Student: One arginine stands out on this target. It carries a positive charge that an acid can pair with, yet its long side chain can also be packed against. The target is an OmpR/PhoB-type domain-containing protein from Hyphomicrobiales, and the binder is a nanobody of 114 residues. Both are numbered sequentially along the chains given here.
Target sequence: MVAQVVAILRDRRSELADAISRLERQVSQHRVDLDDITATMRLFDPDVPHKTATMTAAPRKRNDWFRPGECRRLIYDVLREADRPLTTREVAGAVMVTKAMAIDDARTCELIYKAVHSSLKRANDTIKCVEVAGAAAWQVI
Starting nanobody: QVQLQESGGGLVQAGGSLRLSCAASGSIFMILSMGWYRQAPGKQREFVAISDTFGINYAGSVKGRFTISRDNAKNTVYLQMNSLEPEDTAVYYCNVNTLKGEYWGQGTQVTVSA

In silico complex, binder last:
């Protein structure tokens, strides 16, 4: 009886953990899409807020996925190898592939996207933002 | 150059299923996304589904009925199409984006009879 109860609870715990992981991926995907849309809007209307202020904030984590300067170096490597401007989403995706990062966690994907986006914006002396088919994209100067 | 080989189209009755495949070959340099678009006669090409590093997105009209998946070892993307309707009749195109460019397949016809 006790062993059967524990087994039932273990199964339910696993189901909830799986459900939480799926929901976190969906949230992360929507946040990435929202940021991409907002960045594109700012190219045409600079009065658009940098972030939607009413979003529930995910807990901020330190940038643990990159050593000092590594994110910027990987961004340059990706953009240098590209034969076209890449969107922030494309740059972040290429960086994750290059580092062989575990991407089964949607929240981790979102945080990496934000780190890449922040690094791109700070590199405005060596990386420029251009418009491609109505979307913001990046290339080296 | 990247070449795309699409397969799996055909004629099916309403309510039926088909599975499309698209294999990328050639000088592949880092695939960023693989996806599907479709074009019905006399209409604009429209988005169906895409898979990239961040996940999967579907057009609203196919969500819940179509499932995209990838086999990265084979550089192949699949589209499982269930509960097909006559309105799904179109030429389906594979789309692949790499660091080097955007590539399109030649298209595969899907016909759904009432």
């Amino acid at each position: 009886m006790v062993a059967q109860v524990v087994a039932i609870l273990r199964d339910r715990r696993s189901e909830l953990a799986d459900a939480i992981s799926r929901l976190e991926r969906q949230v992360s995907q929507h946040r990435v899409d929202l940021d991409d849309i907002t960045a594109t809007m700012r190219l045409f209307d600079p009065d658009v807020p940098h972030k939607t202020a009413t979003m529930t904030a995910a807990p901020r984590k330190r940038n643990d996925w990159f050593r000092p300067g590594e994110c910027r170096r990987l961004i340059y490597d990706v953009l240098r190898e590209a034969d076209r401007p890449l969107t922030t989403r494309e740059v972040a995706g290429a960086v994750m592939v290059t580092k062989a990062m575990a991407i089964d966690d949607a929240r981790t994907c979102e945080l990496i996207y934000k780190a890449v986006h922040s690094s791109l914006k700070r590199a405005n002396d060596t990386i420029k933002c251009v418009e491609v088919a109505g979307a913001a994209a990046w290339q080296v100067i | 150059q990247v070449q795309l080989q699409e397969s799996g189209g055909g004629l099916v009755q309403a309510g039926g299923s088909l599975r499309l495949s698209c294999a990328a070959s050639g000088s592949i340099f880092m695939i960023l996304s693989m996806g599907w678009y479709r074009q019905a006669p006399g209409k604009q090409r429209e988005f169906v589904a895409i898979s990239d590093t961040f996940g999967i997105n579907y057009a609203g009209s196919v969500k819940g009925r179509f499932t995209i998946s990838r086999d990265n070892a084979k550089n192949t993307v699949y589209l499982q199409m269930n509960s097909l309707e006559p309105e799904d009749t179109a030429v389906y195109y594979c789309n692949v984006n790499t660091l080097k460019g955007e590539y399109w397949g030649q298209g595969t016809q899907v016909t759904v009879s009432a």
Which residue is that arginine, and what meets it?

Tutor: It is the target's R89. In the starting model, the binder's D52, in CDR2, forms a salt bridge with it, while F54, in the same loop, packs on it and on the target's A92, M96, C109 and Y113. CDR1 lies against target helix residues such as E90 and A94, and CDR3 against the loop around D83 and R84. Structures and effects alike are computed, not measured: each effect rests on how a structure prediction model scores the interface.

Student: Then take F54 first. What does F54Y+N57L do, with both substitutions in CDR2?

Tutor: Predicted affinity decreases sharply, so the starting sequence remains the working design. Y54 still packs on R89, M96 and C109 but loses A92 and Y113, and L57 loses the faint touch N57 had with the target's Q29 and R89. A likely factor is tyrosine's polar hydroxyl in a mostly apolar patch, though the pair can't be separated.

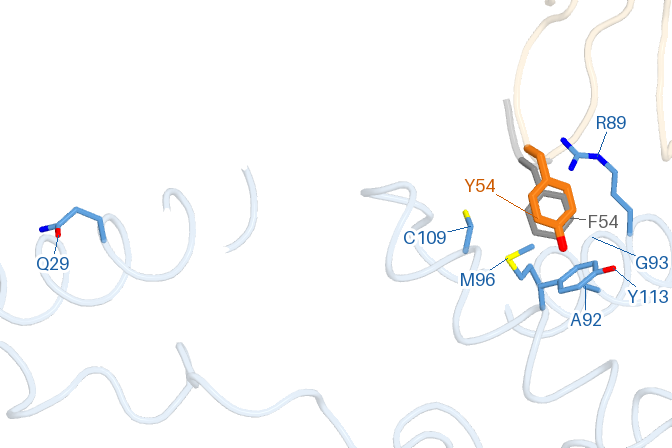
F54Y beside target residues R89, A92, M96, C109 and Y113, with the old side chain in gray, the new one in orange and the target in blue. In every panel, a dashed line is a polar contact in that particular model; some don't hold up in repeat predictions, and the text doesn't count them.

Student: In CDR3, K100 sits near two target acids, E81 and D83. What about K100R, which keeps the positive charge?

Tutor: Predicted affinity decreases, and K100 stays. Lysine forms a hydrogen bond to the backbone of E81 and a salt bridge with D83. Arginine keeps the hydrogen bond and still packs on D83, but its salt bridge is now with E81. Losing the D83 pairing may matter, yet the contacts look so similar that they don't really explain the drop.

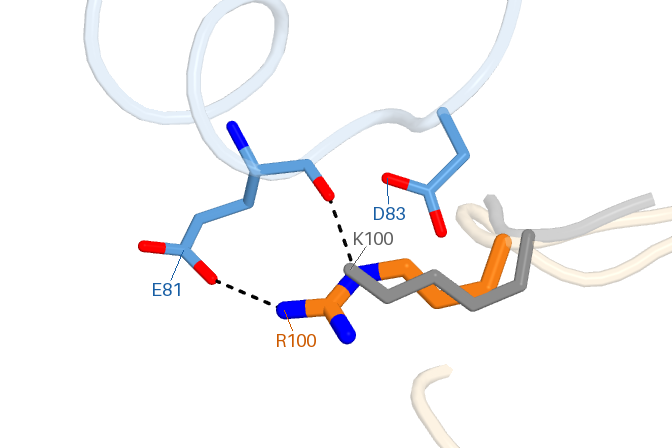
K100R beside target residues E81 and D83.

Student: And reversing that charge, in N57K+K100E?

Tutor: A large decrease in predicted affinity; neither substitution is kept. The model can't place either new side chain with confidence, so there are no new contacts to read. The probable problem at position 100 is charge: glutamate would face E81 and D83, both negative, where lysine paired with D83. N57K adds a positive charge near R89, which may also hurt, and its share is unknown.

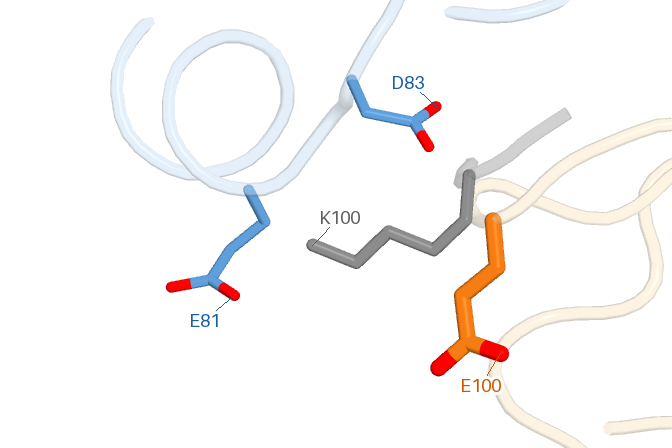
K100E beside target residues E81 and D83.

Student: Next to K100 is L99, which packs on the target's E81 and A82. What happens with G55R+L99R?

Tutor: Predicted affinity falls steeply, and the working design is unchanged. L99 also shares a backbone-to-backbone hydrogen bond with D83, whereas G55, in CDR2, only grazes Q29. With both arginines in, neither has a reliable position. Swapping an apolar side chain for a charged, larger one plausibly costs the packing at 99, but this design doesn't isolate it from G55R.

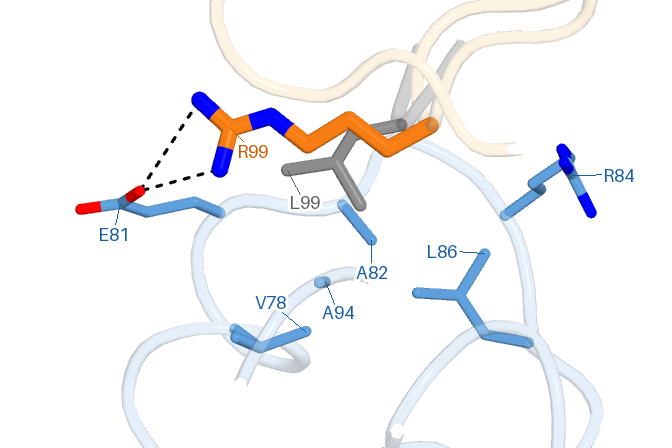
L99R beside target residues V78, E81, A82, R84, L86 and A94.

Student: Back to position 54, now with a smaller apolar side chain: F54L alone?

Tutor: Predicted affinity increases, and L54 joins the working design. Leucine still packs on R89, A92, M96 and Y113, giving up only C109, while the neighboring D52 now packs on R89 as well. Perhaps the smaller side chain suits this patch better while staying fully apolar.

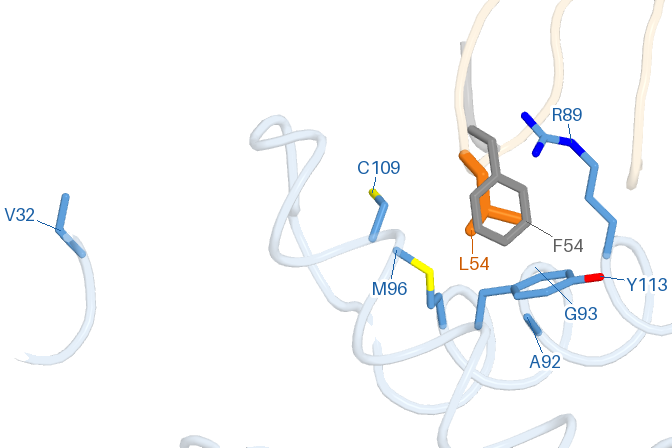
F54L beside target residues R89, A92, M96, C109 and Y113.

Student: Its neighbor T53 packs on the target's G93 and M96. What does T53R do?

Tutor: It decreases predicted affinity, so T53 stays. R53 packs on G93 and V97 instead of G93 and M96. It finds no acid to pair with in this model, so the added charge probably brings no return.

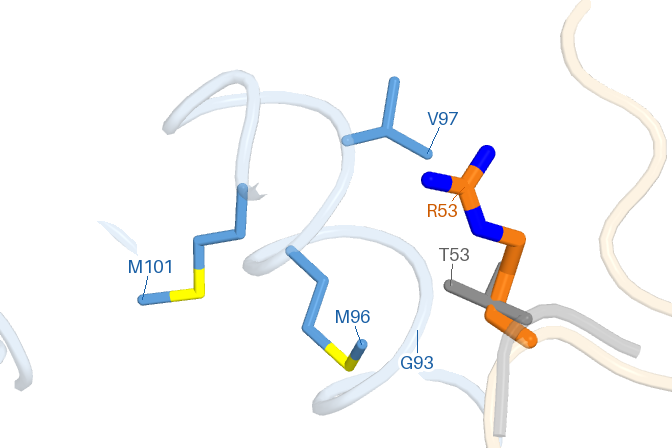
T53R beside target residues G93, M96, V97 and M101.

Student: In CDR1, L32 packs on E90 and A94 of the target. How does L32H fare?

Tutor: Badly: predicted affinity decreases by a large margin, and L32 is retained. The model gives histidine no dependable position at the interface. The likeliest reason is that a more polar side chain replaces an apolar one that was packed against the helix.

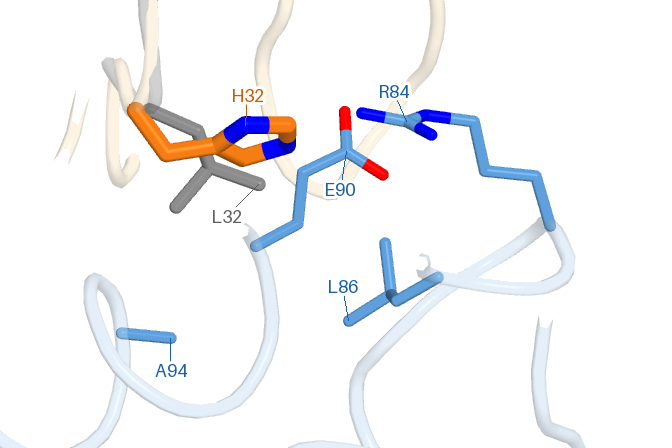
L32H, laid onto the earlier design's pose, beside target residues R84, L86, E90 and A94.

Student: Suppose position 53 becomes apolar instead, together with a CDR3 change: T53M+G101Q?

Tutor: Predicted affinity holds steady, so neither substitution is adopted. M53 packs on G93 and V97, much as arginine did, but without the charge. Q101 only brushes R84, as G101 did. L99 loses its backbone hydrogen bond with D83 in this model, with no visible penalty overall.

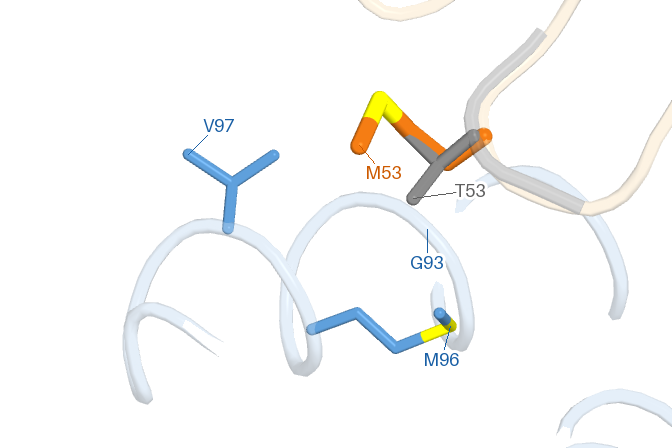
T53M beside target residues G93, M96 and V97.

Student: What about T98P+L99D, side by side in CDR3?

Tutor: Predicted affinity drops heavily, and the working design keeps T98 and L99. T98 had a backbone hydrogen bond to R84, and L99 its packing on E81 and A82; neither replacement is placed confidently. Aspartate probably suffers from being negative near E81 and D83, as well as from losing leucine's apolar surface. How much proline contributes can't be told.

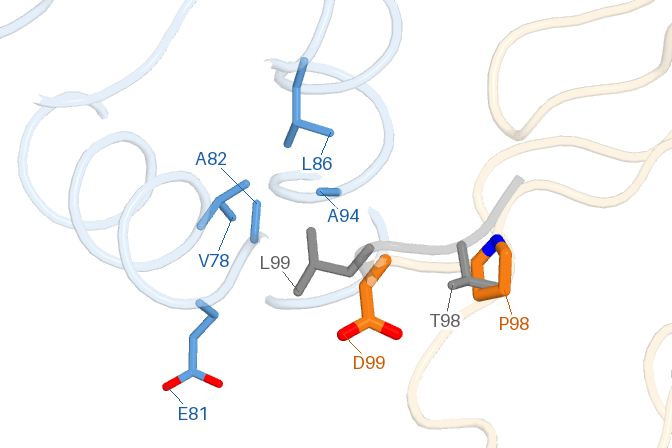
T98P and L99D, laid onto the earlier design's pose, beside target residues V78, E81, A82, L86 and A94.

Student: F29, in CDR1, sits near E81 too. What does F29R+T53H do?

Tutor: Predicted affinity increases, and both substitutions enter the working design. By this stage F29 was only grazing E81; R29 packs on it and forms a salt bridge. H53 packs on G93 and V97, where threonine had G93 and M96. The new pairing of opposite charges is an attractive explanation, but the two changes came together, so neither earns the credit alone.

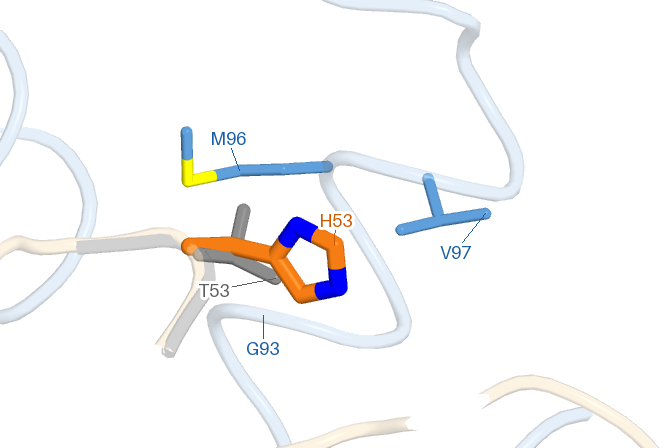
T53H beside target residues G93, M96 and V97.

Student: Does the shape of the apolar side chain at 54 matter? Consider L54I+K100R.

Tutor: Predicted affinity decreases; L54 and K100 both stay. In the current model L54 packs on R89, A92, M96, C109 and Y113, but isoleucine keeps only R89. R100, meanwhile, just skims D83 and loses lysine's hydrogen bond and salt bridge. K100R was already unfavorable alone, so the lost packing at 54 may add to the harm but can't be given all of it.

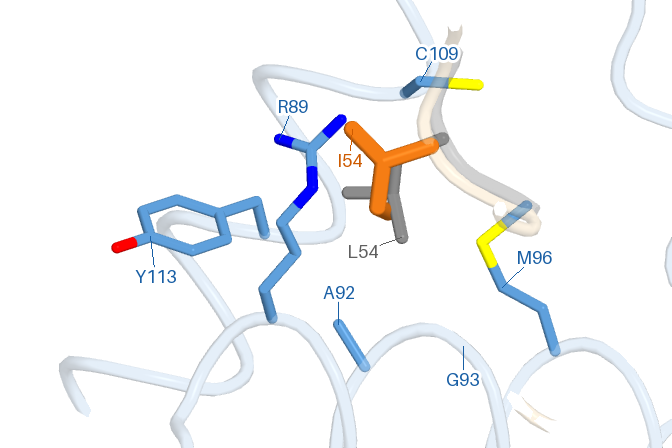
L54I beside target residues R89, A92, M96, C109 and Y113.

Student: And the same leucine-to-isoleucine swap in CDR3, L99I?

Tutor: Predicted affinity stays about level, so L99 is left in place. Isoleucine packs on E81 and A82 as leucine did, adds V78, and preserves the backbone hydrogen bond with D83. The two are alike in size and both apolar, which probably accounts for the tie.

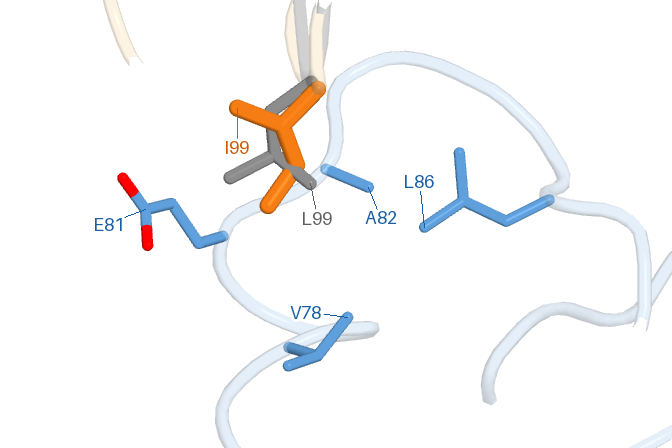
L99I, with the old binder laid onto the new pose, beside target residues V78, E81, A82 and L86.

Student: What if 54 returns to phenylalanine while 29 loses its charge, as R29S+L54F?

Tutor: Predicted affinity decreases, and R29 and L54 remain. S29 has no steady contact with the target, so the salt bridge with E81 is gone. F54 packs on everything leucine did, plus G93, so contact count is no guide there. The loss of charge pairing at 29 may well contribute, but the design doesn't separate the two.

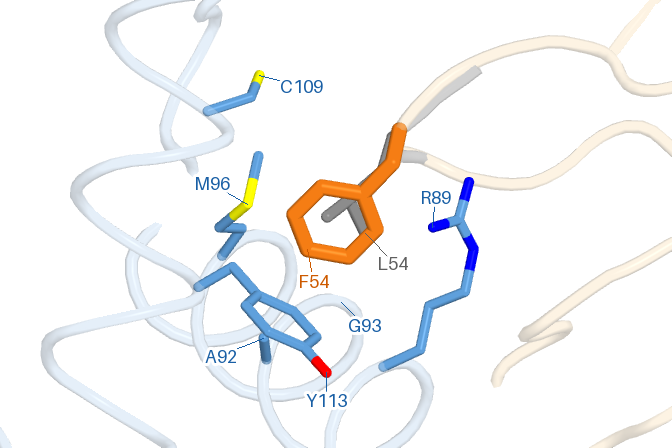
L54F, with the old binder laid onto the new pose, beside target residues R89, A92, G93, M96, C109 and Y113.

Student: Now arginine at 53 again, this time with a CDR3 change: H53R+E102Y?

Tutor: Predicted affinity increases, and both are carried forward. R53 packs on G93, M96 and V97, hydrogen-bonds to the backbone of M101 and I103, and forms a salt bridge with D104, the acidic partner it lacked before. E102 only skimmed R84; Y102 packs on it and hydrogen-bonds to it. Both sets of contacts could help, and their shares are unresolved.

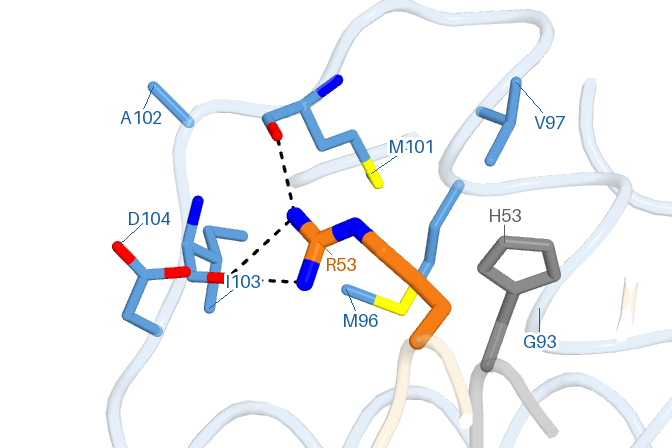
H53R beside target residues G93, M96, V97, M101, I103 and D104.

Student: And R53Y+Y102E, which changes both positions again?

Tutor: Predicted affinity decreases, so R53 and Y102 stay. Y53 packs on G93 and V97 but has neither the salt bridge with D104 nor the backbone hydrogen bonds. E102 makes no steady contact. Losing the charge pairing at 53 is a reasonable suspect, with the loss at 102 possibly adding to it.

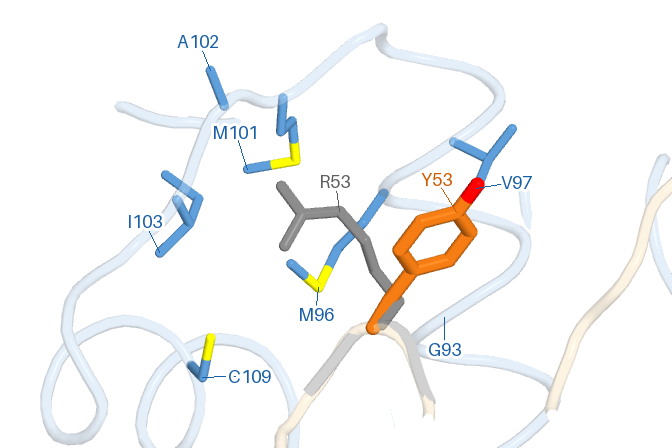
R53Y beside target residues G93, M96, V97, M101 and I103.

Student: I56 is in CDR2 as well. What does I56Y do?

Tutor: It leaves predicted affinity essentially unchanged, and I56 is kept. Neither side chain makes steady contact with the target, which fits the flat result.

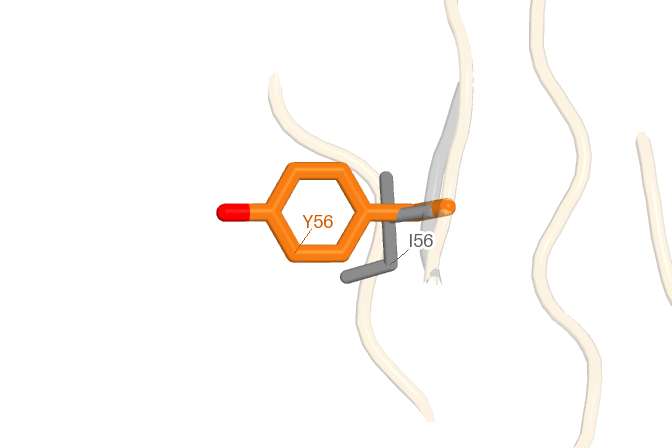
I56Y, with no target residue close enough to be drawn.

Student: Finally, T98W+K100R in CDR3?

Tutor: Predicted affinity decreases greatly, and neither substitution is accepted. W98 keeps the backbone hydrogen bond to R84. R100 keeps its packing and salt bridge with D83 but loses the hydrogen bond to the backbone of E81, and L99 loses its backbone bond with D83. Tryptophan's bulk may be disruptive, but the listed contacts don't fully explain so large a fall.

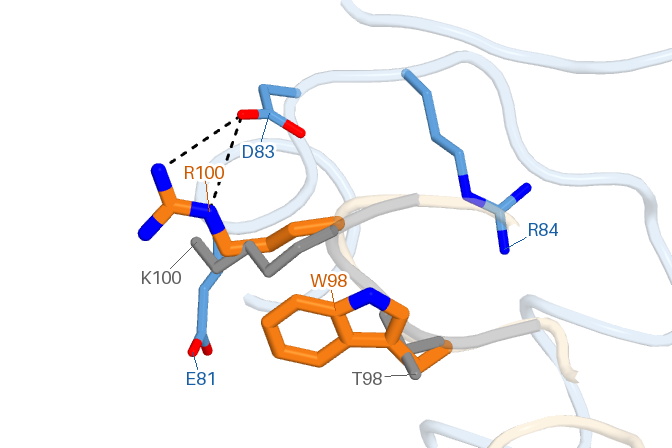
T98W and K100R beside target residues E81, D83 and R84.

Student: So which design ends up best?

Tutor: The one carrying F29R, T53R, F54L and E102Y, with predicted affinity far above the start and a confidently modelled interface. Whether it truly binds is unknown.
Final nanobody: QVQLQESGGGLVQAGGSLRLSCAASGSIRMILSMGWYRQAPGKQREFVAISDRLGINYAGSVKGRFTISRDNAKNTVYLQMNSLEPEDTAVYYCNVNTLKGYYWGQGTQVTVSA

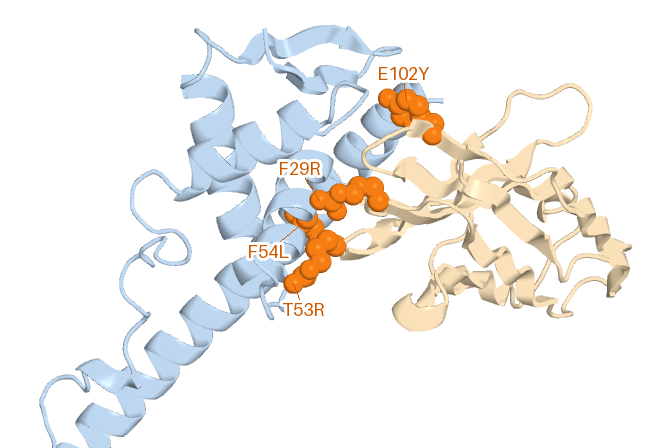
The whole final complex, with the target in pale blue, the binder in pale orange and the side chains that differ from the start as orange spheres.

Student: What does this target want from a binder, then?

Tutor: The predictions favor an apolar core edged with well-matched charges. At 54 they favor leucine, set among R89, A92, M96, C109 and Y113: phenylalanine is worse in the direct comparison, and tyrosine and isoleucine appear only in weaker paired designs. Position 32 wants an apolar side chain against E90 and A94, and 99 accepts leucine or isoleucine beside E81 and A82, while designs with a charge at 99 do badly.

Around the apolar core, charge has to match. Lysine at 100 serves E81 and D83 best; even arginine is worse there, and the design with glutamate is far worse. Arginine at 29 appears to suit E81, though it was only tested in pairs. Arginine at 53 is unfavorable when it finds no partner, but looks useful once it reaches D104, in a design that also has Y102 against R84. D52 pairs with R89 throughout and M30 packs on A94 and V97, but neither was varied, so their importance is only inferred. At 98, the backbone hydrogen bond to R84 is worth preserving, though keeping it did not rescue the design with tryptophan.

What to avoid, on these predictions, is negative charge facing E81 and D83, polar groups in the apolar patches, and any charge added without a partner in reach.